Biochemist: The target is an epimerase, or possibly one domain of it: MQANPVSISLSSYGADFVRQRGQEQFLDLLAAAGVSRVELREELFASAPDAAALGRVIAALRLECLYSTPLELWTAQGVPDPLLVQKLEIARALGAVALKVSLGHFDEHCDVTALASLLPAQGPLLLVENDQTAQGGRIEPMLQFFQRVDPLGLRLGMTFDIGNWQWQGEPAPQAARQLGRWVRYVHCKAVQRRADGRLVAIPPQAADLQAWAALMAEFAPGVVRAVEYPLVGEDLLALTRAQVRHLSALGAAQELDHA

The starting binder is a nanobody, numbered sequentially along its chain: QVQLVESGGGLVQAGDSLRLSCAASGLTFDRYYMGWFRQAPGREREFVASISSTGITRYGTDSVKGRFAISRDNAKNTMYLQMNSLKPEDTAVYYCAAGSISKGPDGYEYWGQGTQVTVSS

Predicted structure:
């Protein structure tokens, strides 16, 4: 029995490949591999999809859907991005359980009640992700944002991206302790510094999986965890199945208990 | 030996319909992602349509979408392309191809020899 649900962010198969073939063409692969959720990436559509039709295909394969957009929630002017409602409508048309955005330019002058007025009482959950940028990838602005919105009772949560903290030098274990109670979705990737000094996402080694399992203890049991690292090879079905096995076991005590 | 054999091409008038078939042998057809491509003289090969093993379809351009319909019959190991409202610009050699999304970017590993479609004005 799979202990925890696993998602695939489709950029994991390579942006050019996915855009050329169409994200919809990967759905059979995900279903056959035992994936629980597909994360569709707005930037990977070569042309605008029929969201309702795509949503019906995803549901027929018994996959959950999450819609990811590169939109920053807070503009540099300290207001919610005016396109937010449109992205929520696309997510609803897809039947997505959530819309994923990045934080953007949150600070003390942002009016969180303006955000409250834009979020419907029903529909997709809004998930805010720590990204790689200085404005949206640091612990303190993210913590202040969630502390400010928490009393409002919004359909709102966090996507915790384990690897993104390294771009801003933030310690992931500290981030998990401080933010963990708002985390509803986890992006998993290991990070490697290249010879030219740039950071890149890589697949996990055993030590990475062990570290990720420790982070999962700070999140709600059963939190959906997503592959967001390169899946490259000549048998993507077998490769994807292996990642599902690895990630579904994180934070599950039953793997180590022999009764 | 895997073989893909196209049929159903020919010379037709603008506005006519044609149905192309691709008969497959030597593979487990219901596990394969199938596609149609075309190549006009002096041009690069162009993606026309594809269909997954479970029937998910994709079309290359808006001008093909709505006029062409891809389908498959797994029991007969055959893929089809129904081409309606044909135009002179649809003139090309049409190729069927088989592959798997799981094989990665180079995943169309088998190709037919092609069938000529000529649409006169």
């Amino acid at each position: 029995m799979q202990a925890n649900p696993v998602s695939i962010s489709l950029s994991s198969y390579g942006a050019d490949f996915v855009r050329q073939r169409g994200q919809e063409q990967f759905l059979d692969l995900l279903a056959a591999a035992g994936v629980s959720r597909v994360e569709l990436r707005e930037e990977l559509f070569a042309s605008a999809p029929d969201a309702a039709a795509l949503g019906r295909v995803i549901a027929a394969l018994r996959l959950e859907c999450l819609y990811s957009t590169p939109l920053e929630l807070w503009t540099a002017q300290g207001v919610p991005d005016p396109l937010l409602v449109q992205k929520l409508e696309i997510a609803r048309a897809l039947g997505a359980v959530a819309l994923k955005v990045s934080l953007g330019h949150f600070d003390e002058h942002c009016d969180v009640t303006a955000l409250a007025s834009l979020l419907p009482a029903q529909g997709p959950l809004l998930l805010v992700e720590n990204d790689q940028t200085a404005q949206g990838g640091r612990i303190e602005p993210m913590l202040q944002f969630f502390q400010r919105v928490d009393p409002l009772g919004l359909r709102l949560g966090m996507t915790f991206d384990i690897g993104n903290w390294q771009w801003q030098g933030e310690p992931a274990p500290q981030a998990a302790r401080q933010l963990g109670r708002w985390v509803r979705y986890v992006h998993c990737k290991a990070v490697q510094r290249r010879a030219d000094g740039r950071l890149v996402a890589i697949p996990p080694q055993a030590a990475d999986l062990q570290a990720w399992a420790a982070l999962m203890a700070e999140f709600a049991p059963g939190v959906v965890r997503a592959v967001e690292y390169p899946l490259v090879g000549e048998d993507l079905l077998a490769l994807t199945r292996a990642q599902v096995r690895h990630l579904s076991a994180l934070g599950a005590a039953q793997e180590l208990d022999h009764a | 030996q895997v073989q893909l054999v196209e049929s159903g091409g020919g010379l037709v008038q603008a506005g006519d319909s044609l149905r192309l078939s691709c008969a497959a042998s030597g593979l487990t057809f219901d596990r394969y992602y199938m596609g149609w491509f075309r190549q006009a003289p002096g041009r690069e090969r162009e993606f026309v349509a594809s269909i997954s093993s479970t029937g998910i379809t994709r079309y290359g351009t808006d001008s093909v979408k709505g006029r062409f319909a891809i389908s498959r019959d797994n029991a007969k190991n055959t893929m089809y392309l129904q081409m309606n409202s044909l135009k002179p610009e649809d003139t090309a050699v049409y190729y069927c191809a088989a592959g798997s999304i799981s094989k990665g970017p180079d995943g169309y590993e088998y190709w037919g020899q092609g069938t000529q479609v000529t649409v006169s004005s």

Structural biologist: Every structure and every effect on binding discussed here is a computed prediction, not a measurement.

Biochemist: The first round is Pro105→Leu, in the binder's CDR3. What happens?

Structural biologist: It is predicted to diminish binding. Pro105 rests against the target's Phe17, and with leucine the binder has no reliable placement. Both side chains are nonpolar, so proline's compact ring or its restraint on the loop may be what matters. The starting sequence remains the working design.

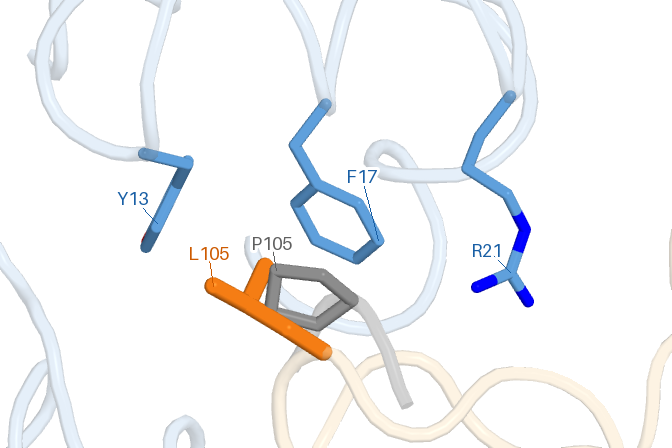
Pro105→Leu near the target's Tyr13, Phe17 and Arg21, with the old side chain gray, the new one orange and target residues blue. In every panel, a dashed line is a polar contact in that particular model; some don't hold up in repeat predictions, and the text doesn't count them.

Biochemist: What about Gly107→Lys, also in CDR3?

Structural biologist: That is a predicted gain, and it enters the working design. The glycine only grazes the target's Arg21, whereas lysine lies against Phe17, probably using its hydrocarbon stretch. The whole binder also shifts. Its Tyr33 gains a hydrogen bond to the backbone of the target's Gln25, and its Ser53 backbone gains one to Asp28. Meanwhile its Ile101 leaves Phe17, Arg21 and Phe26, and its Arg31 approaches the target's similarly charged Arg241. The benefit may owe as much to this rearrangement as to lysine's own contact.

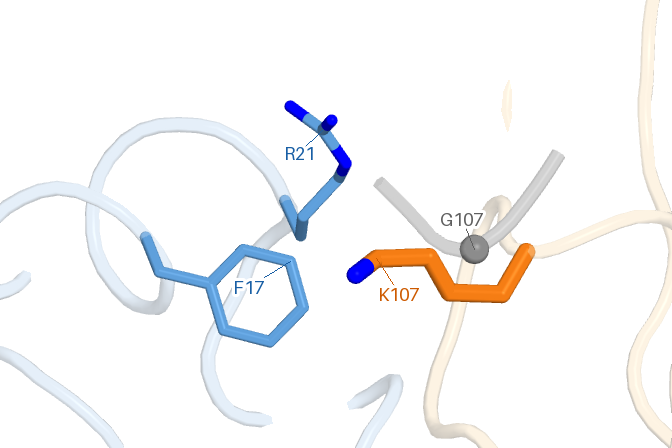
Gly107→Lys with the target's Phe17 and Arg21.

Biochemist: How does Tyr33→Asp + Ser102→Val fare?

Structural biologist: The modelled interface deteriorates sharply, so neither is kept. Tyr33, in CDR1, has that bond to Gln25, and Ser102, in CDR3, bonds backbone to backbone with the target's Leu236. With both changed, no trustworthy arrangement emerges. Aspartate could repel the target's Asp28, or branched valine could crowd the backbone pairing, but this round cannot separate the two.

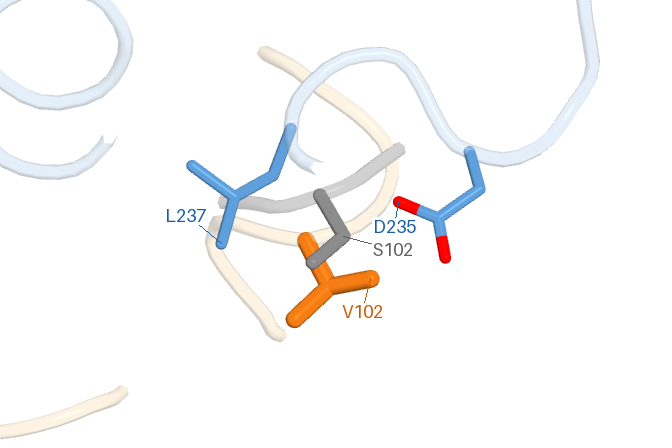
Ser102→Val with the target's Asp235 and Leu237.

Biochemist: And Thr54→Ile + Ser102→Ala?

Structural biologist: This pair comes out ahead in the prediction, and both are carried forward. In CDR2, Ile54 gives up threonine's side-chain hydrogen bond to the target's Asp28, but keeps the backbone bond and still sits against Asp28 and Leu61. Ala102 preserves the pairing with Leu236 and adds contact with the target's Leu237. Nonpolar side chains plausibly suit these leucine neighbors, though neither edit can be credited alone.

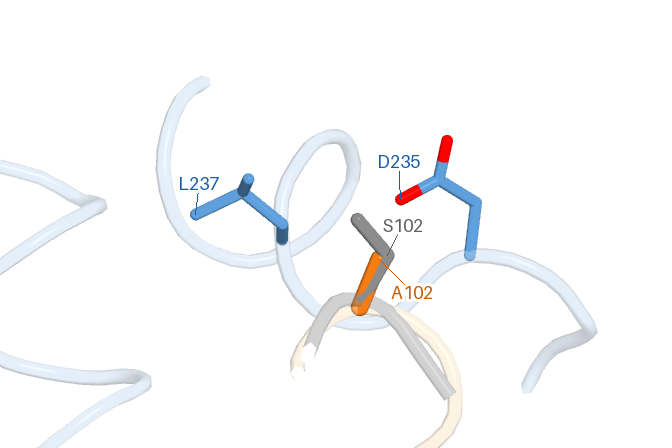
Ser102→Ala with the target's Asp235 and Leu237.

Biochemist: What does Tyr33→Phe do?

Structural biologist: Predicted binding is essentially unchanged, and tyrosine stays. Without the hydroxyl, the hydrogen bond to the target's Gln25 disappears and the ring leans on Asp28 instead. The binder's Ser52 also loses its hydrogen bond to Asp28. Either those bonds contribute little or the new ring contact compensates.

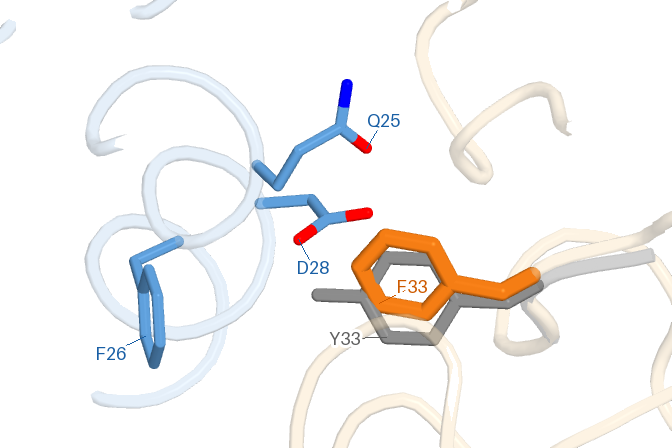
Tyr33→Phe with the target's Gln25, Phe26 and Asp28.

Biochemist: Next is Ser52→Tyr, in CDR2.

Structural biologist: The result is a large predicted loss, so serine remains. It hydrogen-bonds to the target's Asp28, and with tyrosine the model cannot settle on a complex. Since that bond vanished harmlessly in the previous round, the likelier problem is a bulky ring pressed against the target's helix.

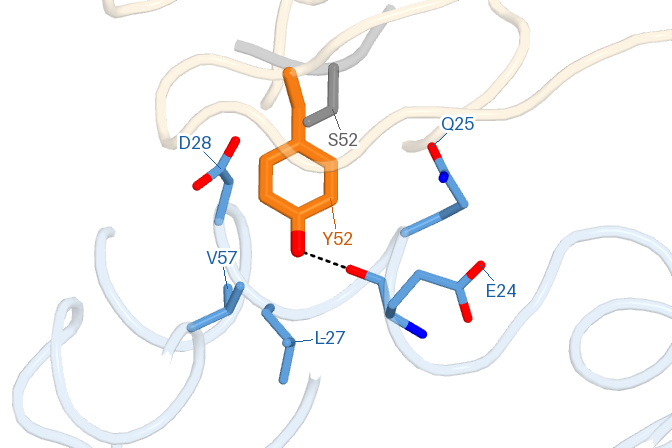
Ser52→Tyr with the target's Glu24, Gln25, Leu27, Asp28 and Val57.

Biochemist: What comes of Ala102→Tyr?

Structural biologist: It is computed to be strongly unfavorable and is dropped. Alanine touches the target's Leu237 while its backbone pairs with Leu236; tyrosine leaves the binder's position uncertain. Such a close approach of backbones probably allows only a small side chain. That fits serine and alanine being accommodated, and the earlier setback involving valine.

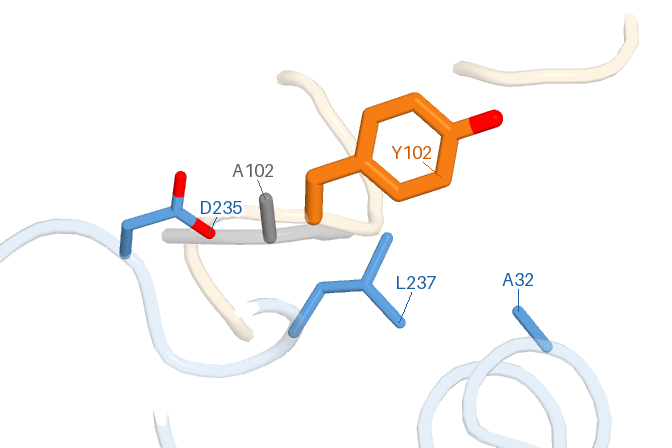
Ala102→Tyr with the target's Ala32, Asp235 and Leu237.

Biochemist: How about Arg31→Asp, in CDR1?

Structural biologist: The prediction is about level, so the working design keeps arginine. Arg31 lies near the target's Arg241, and reversing its charge might seem helpful. But aspartate forms no salt bridge, or any persistent contact. The repulsion is perhaps weak, and the shorter side chain may not reach its potential partner.

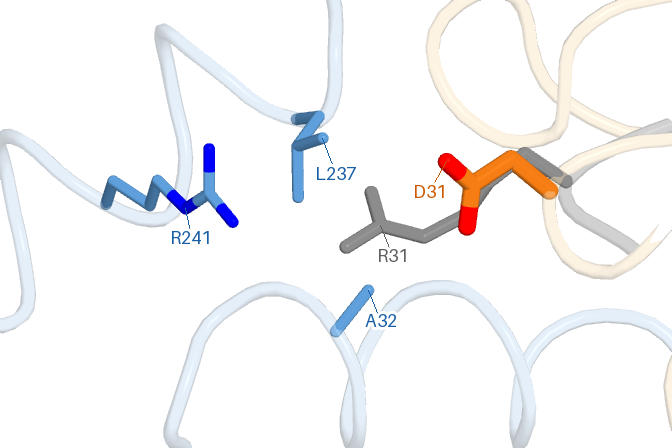
Arg31→Asp with the target's Ala32, Leu237 and Arg241.

Biochemist: And Arg58→Ser, in CDR2?

Structural biologist: That comes out behind in the prediction, and arginine is retained. Arg58 sits close to the target's positively charged Arg21, while serine merely brushes Gln25. These contacts don't explain the loss, but they show that removing an apparent charge conflict need not help.

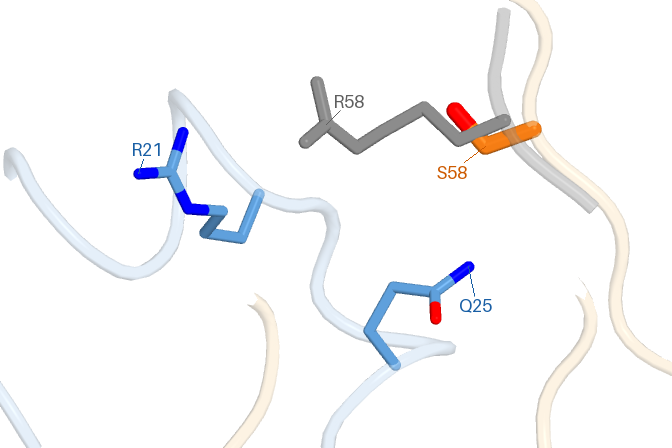
Arg58→Ser with the target's Arg21 and Gln25.

Biochemist: What is the outcome of Tyr33→Leu?

Structural biologist: It is predicted to diminish binding greatly and is set aside. Tyrosine reaches the backbone of the target's Gln25, whereas leucine yields no dependable complex. Phenylalanine was tolerated without that hydrogen bond, so shape is the likelier cause: leucine is shorter and branched, and may not cover the helix as a flat ring does.

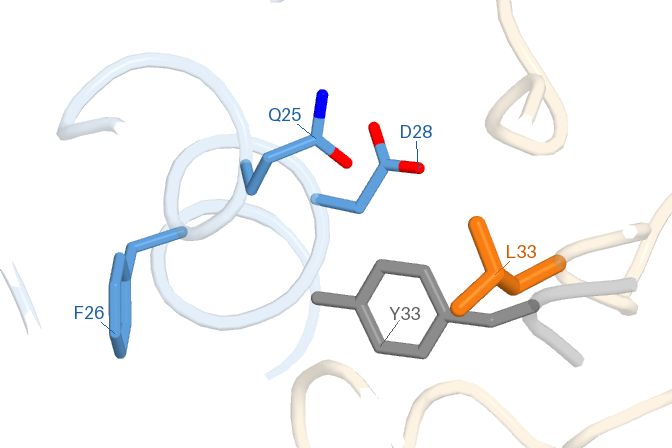
Tyr33→Leu with the target's Gln25, Phe26 and Asp28.

Biochemist: What happens with Ser52→Asp?

Structural biologist: The modelled interface deteriorates badly, and serine stays. Its hydrogen bond to the target's Asp28 gives way to an unresolved placement of the binder. Aspartate would put a negative charge beside Asp28 and near Glu24. Taken with the tyrosine result, this suggests that position 52 needs something small and uncharged.

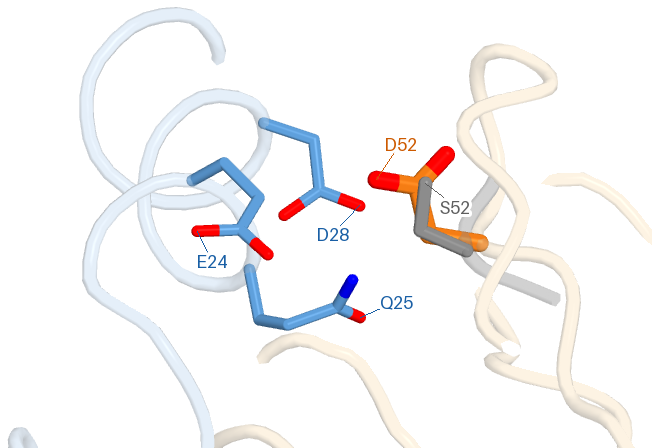
Ser52→Asp with the target's Glu24, Gln25 and Asp28.

Biochemist: How does Pro105→Leu fare in the current working design?

Structural biologist: This time the predicted loss is large, and proline is kept. It now nestles among the target's Phe17, Arg21, Gln25 and Phe26, and leucine again prevents a convincing fit. Proline rings often stack well against aromatic ones, and a more enclosed setting may leave even less room for a substitute.

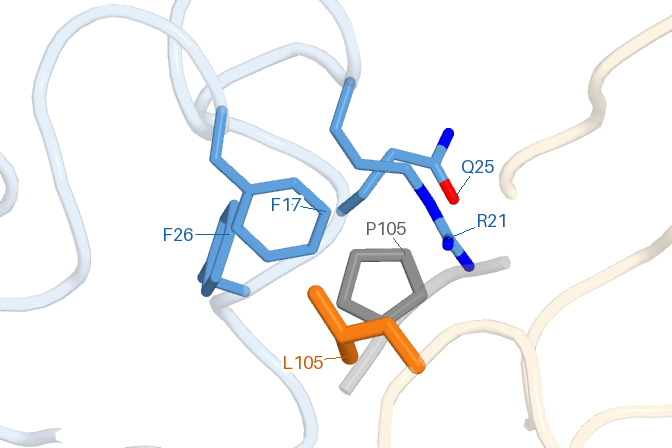
Pro105→Leu with the target's Phe17, Arg21, Gln25 and Phe26.

Biochemist: And Ile101→Thr, in CDR3?

Structural biologist: That comes out far behind in the prediction, so isoleucine remains. It lies against the target's Asp28, and with threonine no clear binding arrangement is found. That contact hardly explains so large an effect. Threonine is smaller and more polar, so the loss of nonpolar bulk may unsettle the interface or the loop itself.

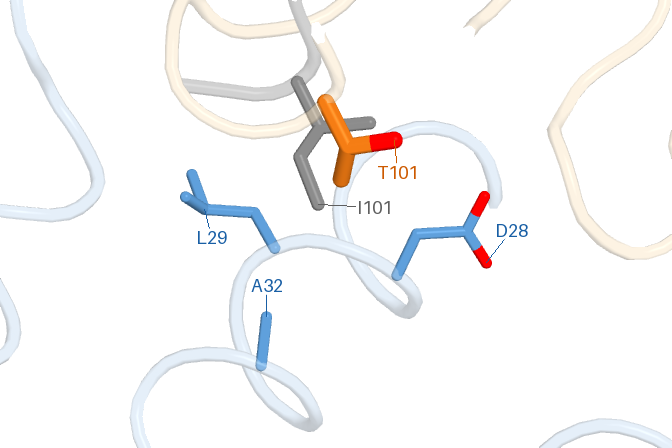
Ile101→Thr with the target's Asp28, Leu29 and Ala32.

Biochemist: What does Tyr33→Arg give?

Structural biologist: It is predicted to boost binding and joins the working design. Arginine keeps the hydrogen bond to the backbone of the target's Gln25 and adds a salt bridge with Asp28. The binder's Ser52 and Ser53 lose their hydrogen bonds to Asp28, while its Ile54 gains contact with Leu27. Arginine's long side chain ends in a flat, positive group, so it plausibly supplies the reach of an aromatic residue, which leucine lacks, along with a complementary charge.

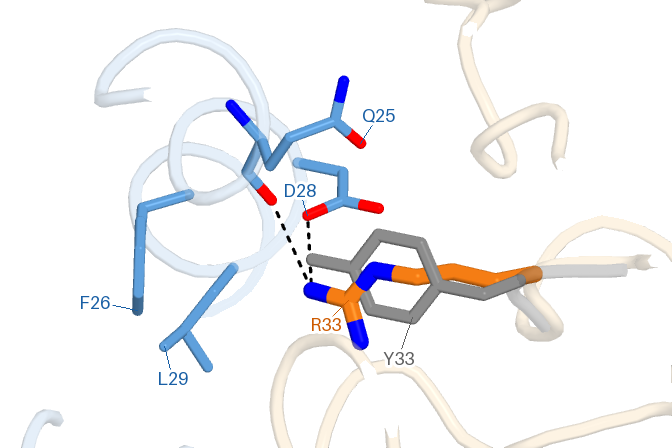
Tyr33→Arg with the target's Gln25, Phe26, Asp28 and Leu29.

Biochemist: What about Gly104→Leu + Asp106→Thr, both in CDR3?

Structural biologist: Together they are computed to be favorable, and both are adopted. Gly104 scarcely reaches the target's Leu236, whereas leucine contacts both it and Phe17. Thr106 gives up aspartate's salt bridge with the target's Arg21, but stays against that residue and also meets Phe17. Elsewhere, the binder's Lys103 gains a salt bridge with Glu234, and its Ala102 loses contact with Leu237. Better coverage of the nonpolar patch is a reasonable explanation, though each edit's share is unknown.

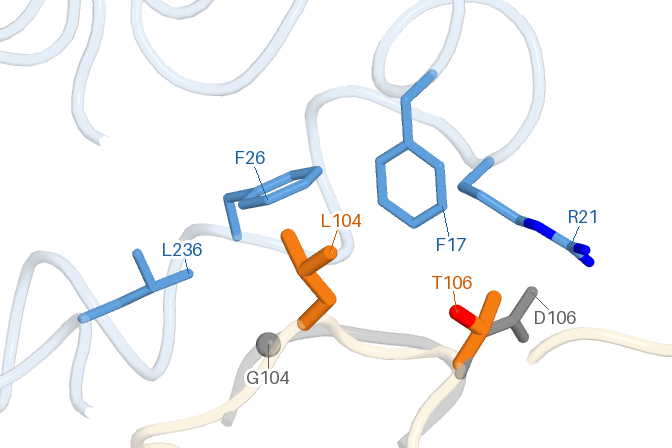
Gly104→Leu + Asp106→Thr with the target's Phe17, Arg21, Phe26 and Leu236.

Biochemist: And Arg33→Tyr + Leu104→Phe?

Structural biologist: The pair brings a steep predicted loss, and neither is kept. Arg33 forms the salt bridge with the target's Asp28, and Leu104 fits against Phe17 and Leu236; after the edits, the complex is poorly defined. Tyrosine cannot form that bridge, and phenylalanine may be too bulky for leucine's space. Tyrosine was accommodated earlier, which casts some suspicion on phenylalanine, but does not isolate it.

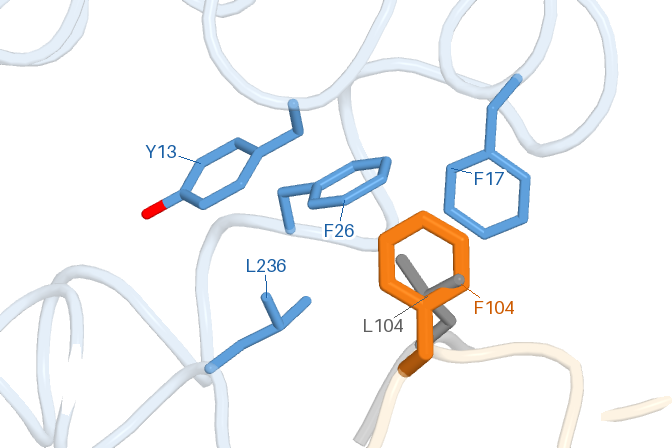
Leu104→Phe with the target's Tyr13, Phe17, Phe26 and Leu236.

Biochemist: Which design is best overall?

Structural biologist: The one carrying Tyr33→Arg + Thr54→Ile + Ser102→Ala + Gly104→Leu + Asp106→Thr + Gly107→Lys. It comes out far ahead of the start in the prediction, with a confidently modelled interface. Its sequence is: QVQLVESGGGLVQAGDSLRLSCAASGLTFDRYRMGWFRQAPGREREFVASISSIGITRYGTDSVKGRFAISRDNAKNTMYLQMNSLKPEDTAVYYCAAGSIAKLPTKYEYWGQGTQVTVSS

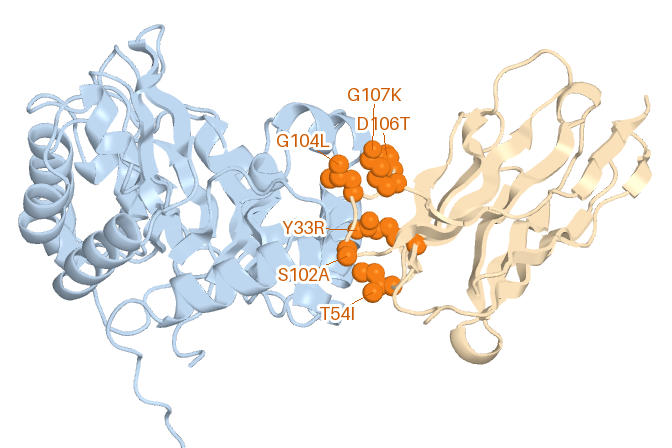
The whole final complex, with the target pale blue, the binder pale orange and side chains that differ from the start as orange spheres.

Biochemist: So what does this target want from a binder?

Structural biologist: The predictions favor nonpolar cover for a mostly helical surface, with well-placed positive charges. In CDR3, they favor proline at 105 against the target's Phe17, Gln25 and Phe26, and the combination of Leu104 and Thr106 around Phe17. Position 102 suits a small residue whose backbone pairs with the target's Leu236, and Lys103 meets the target's Glu234. Lys107 is favored too, although its direct contact does not persist.

Around the target's Asp28, they favor arginine at binder position 33 for a salt bridge, small neutral serine at 52 and nonpolar isoleucine at 101. The binder's Ile54 and Ile56 cover the target's Leu27, Val57 and Leu61 between them. Arg58 is worth retaining, and in the final model it hydrogen-bonds to the backbone of the target's Gln20.

The predictions argue against bulk at 52 or 102, negative charge at 52, leucine at 33 or 105, and threonine at 101. They also give no support to removing Arg31 or Arg58 simply because each lies near a target arginine.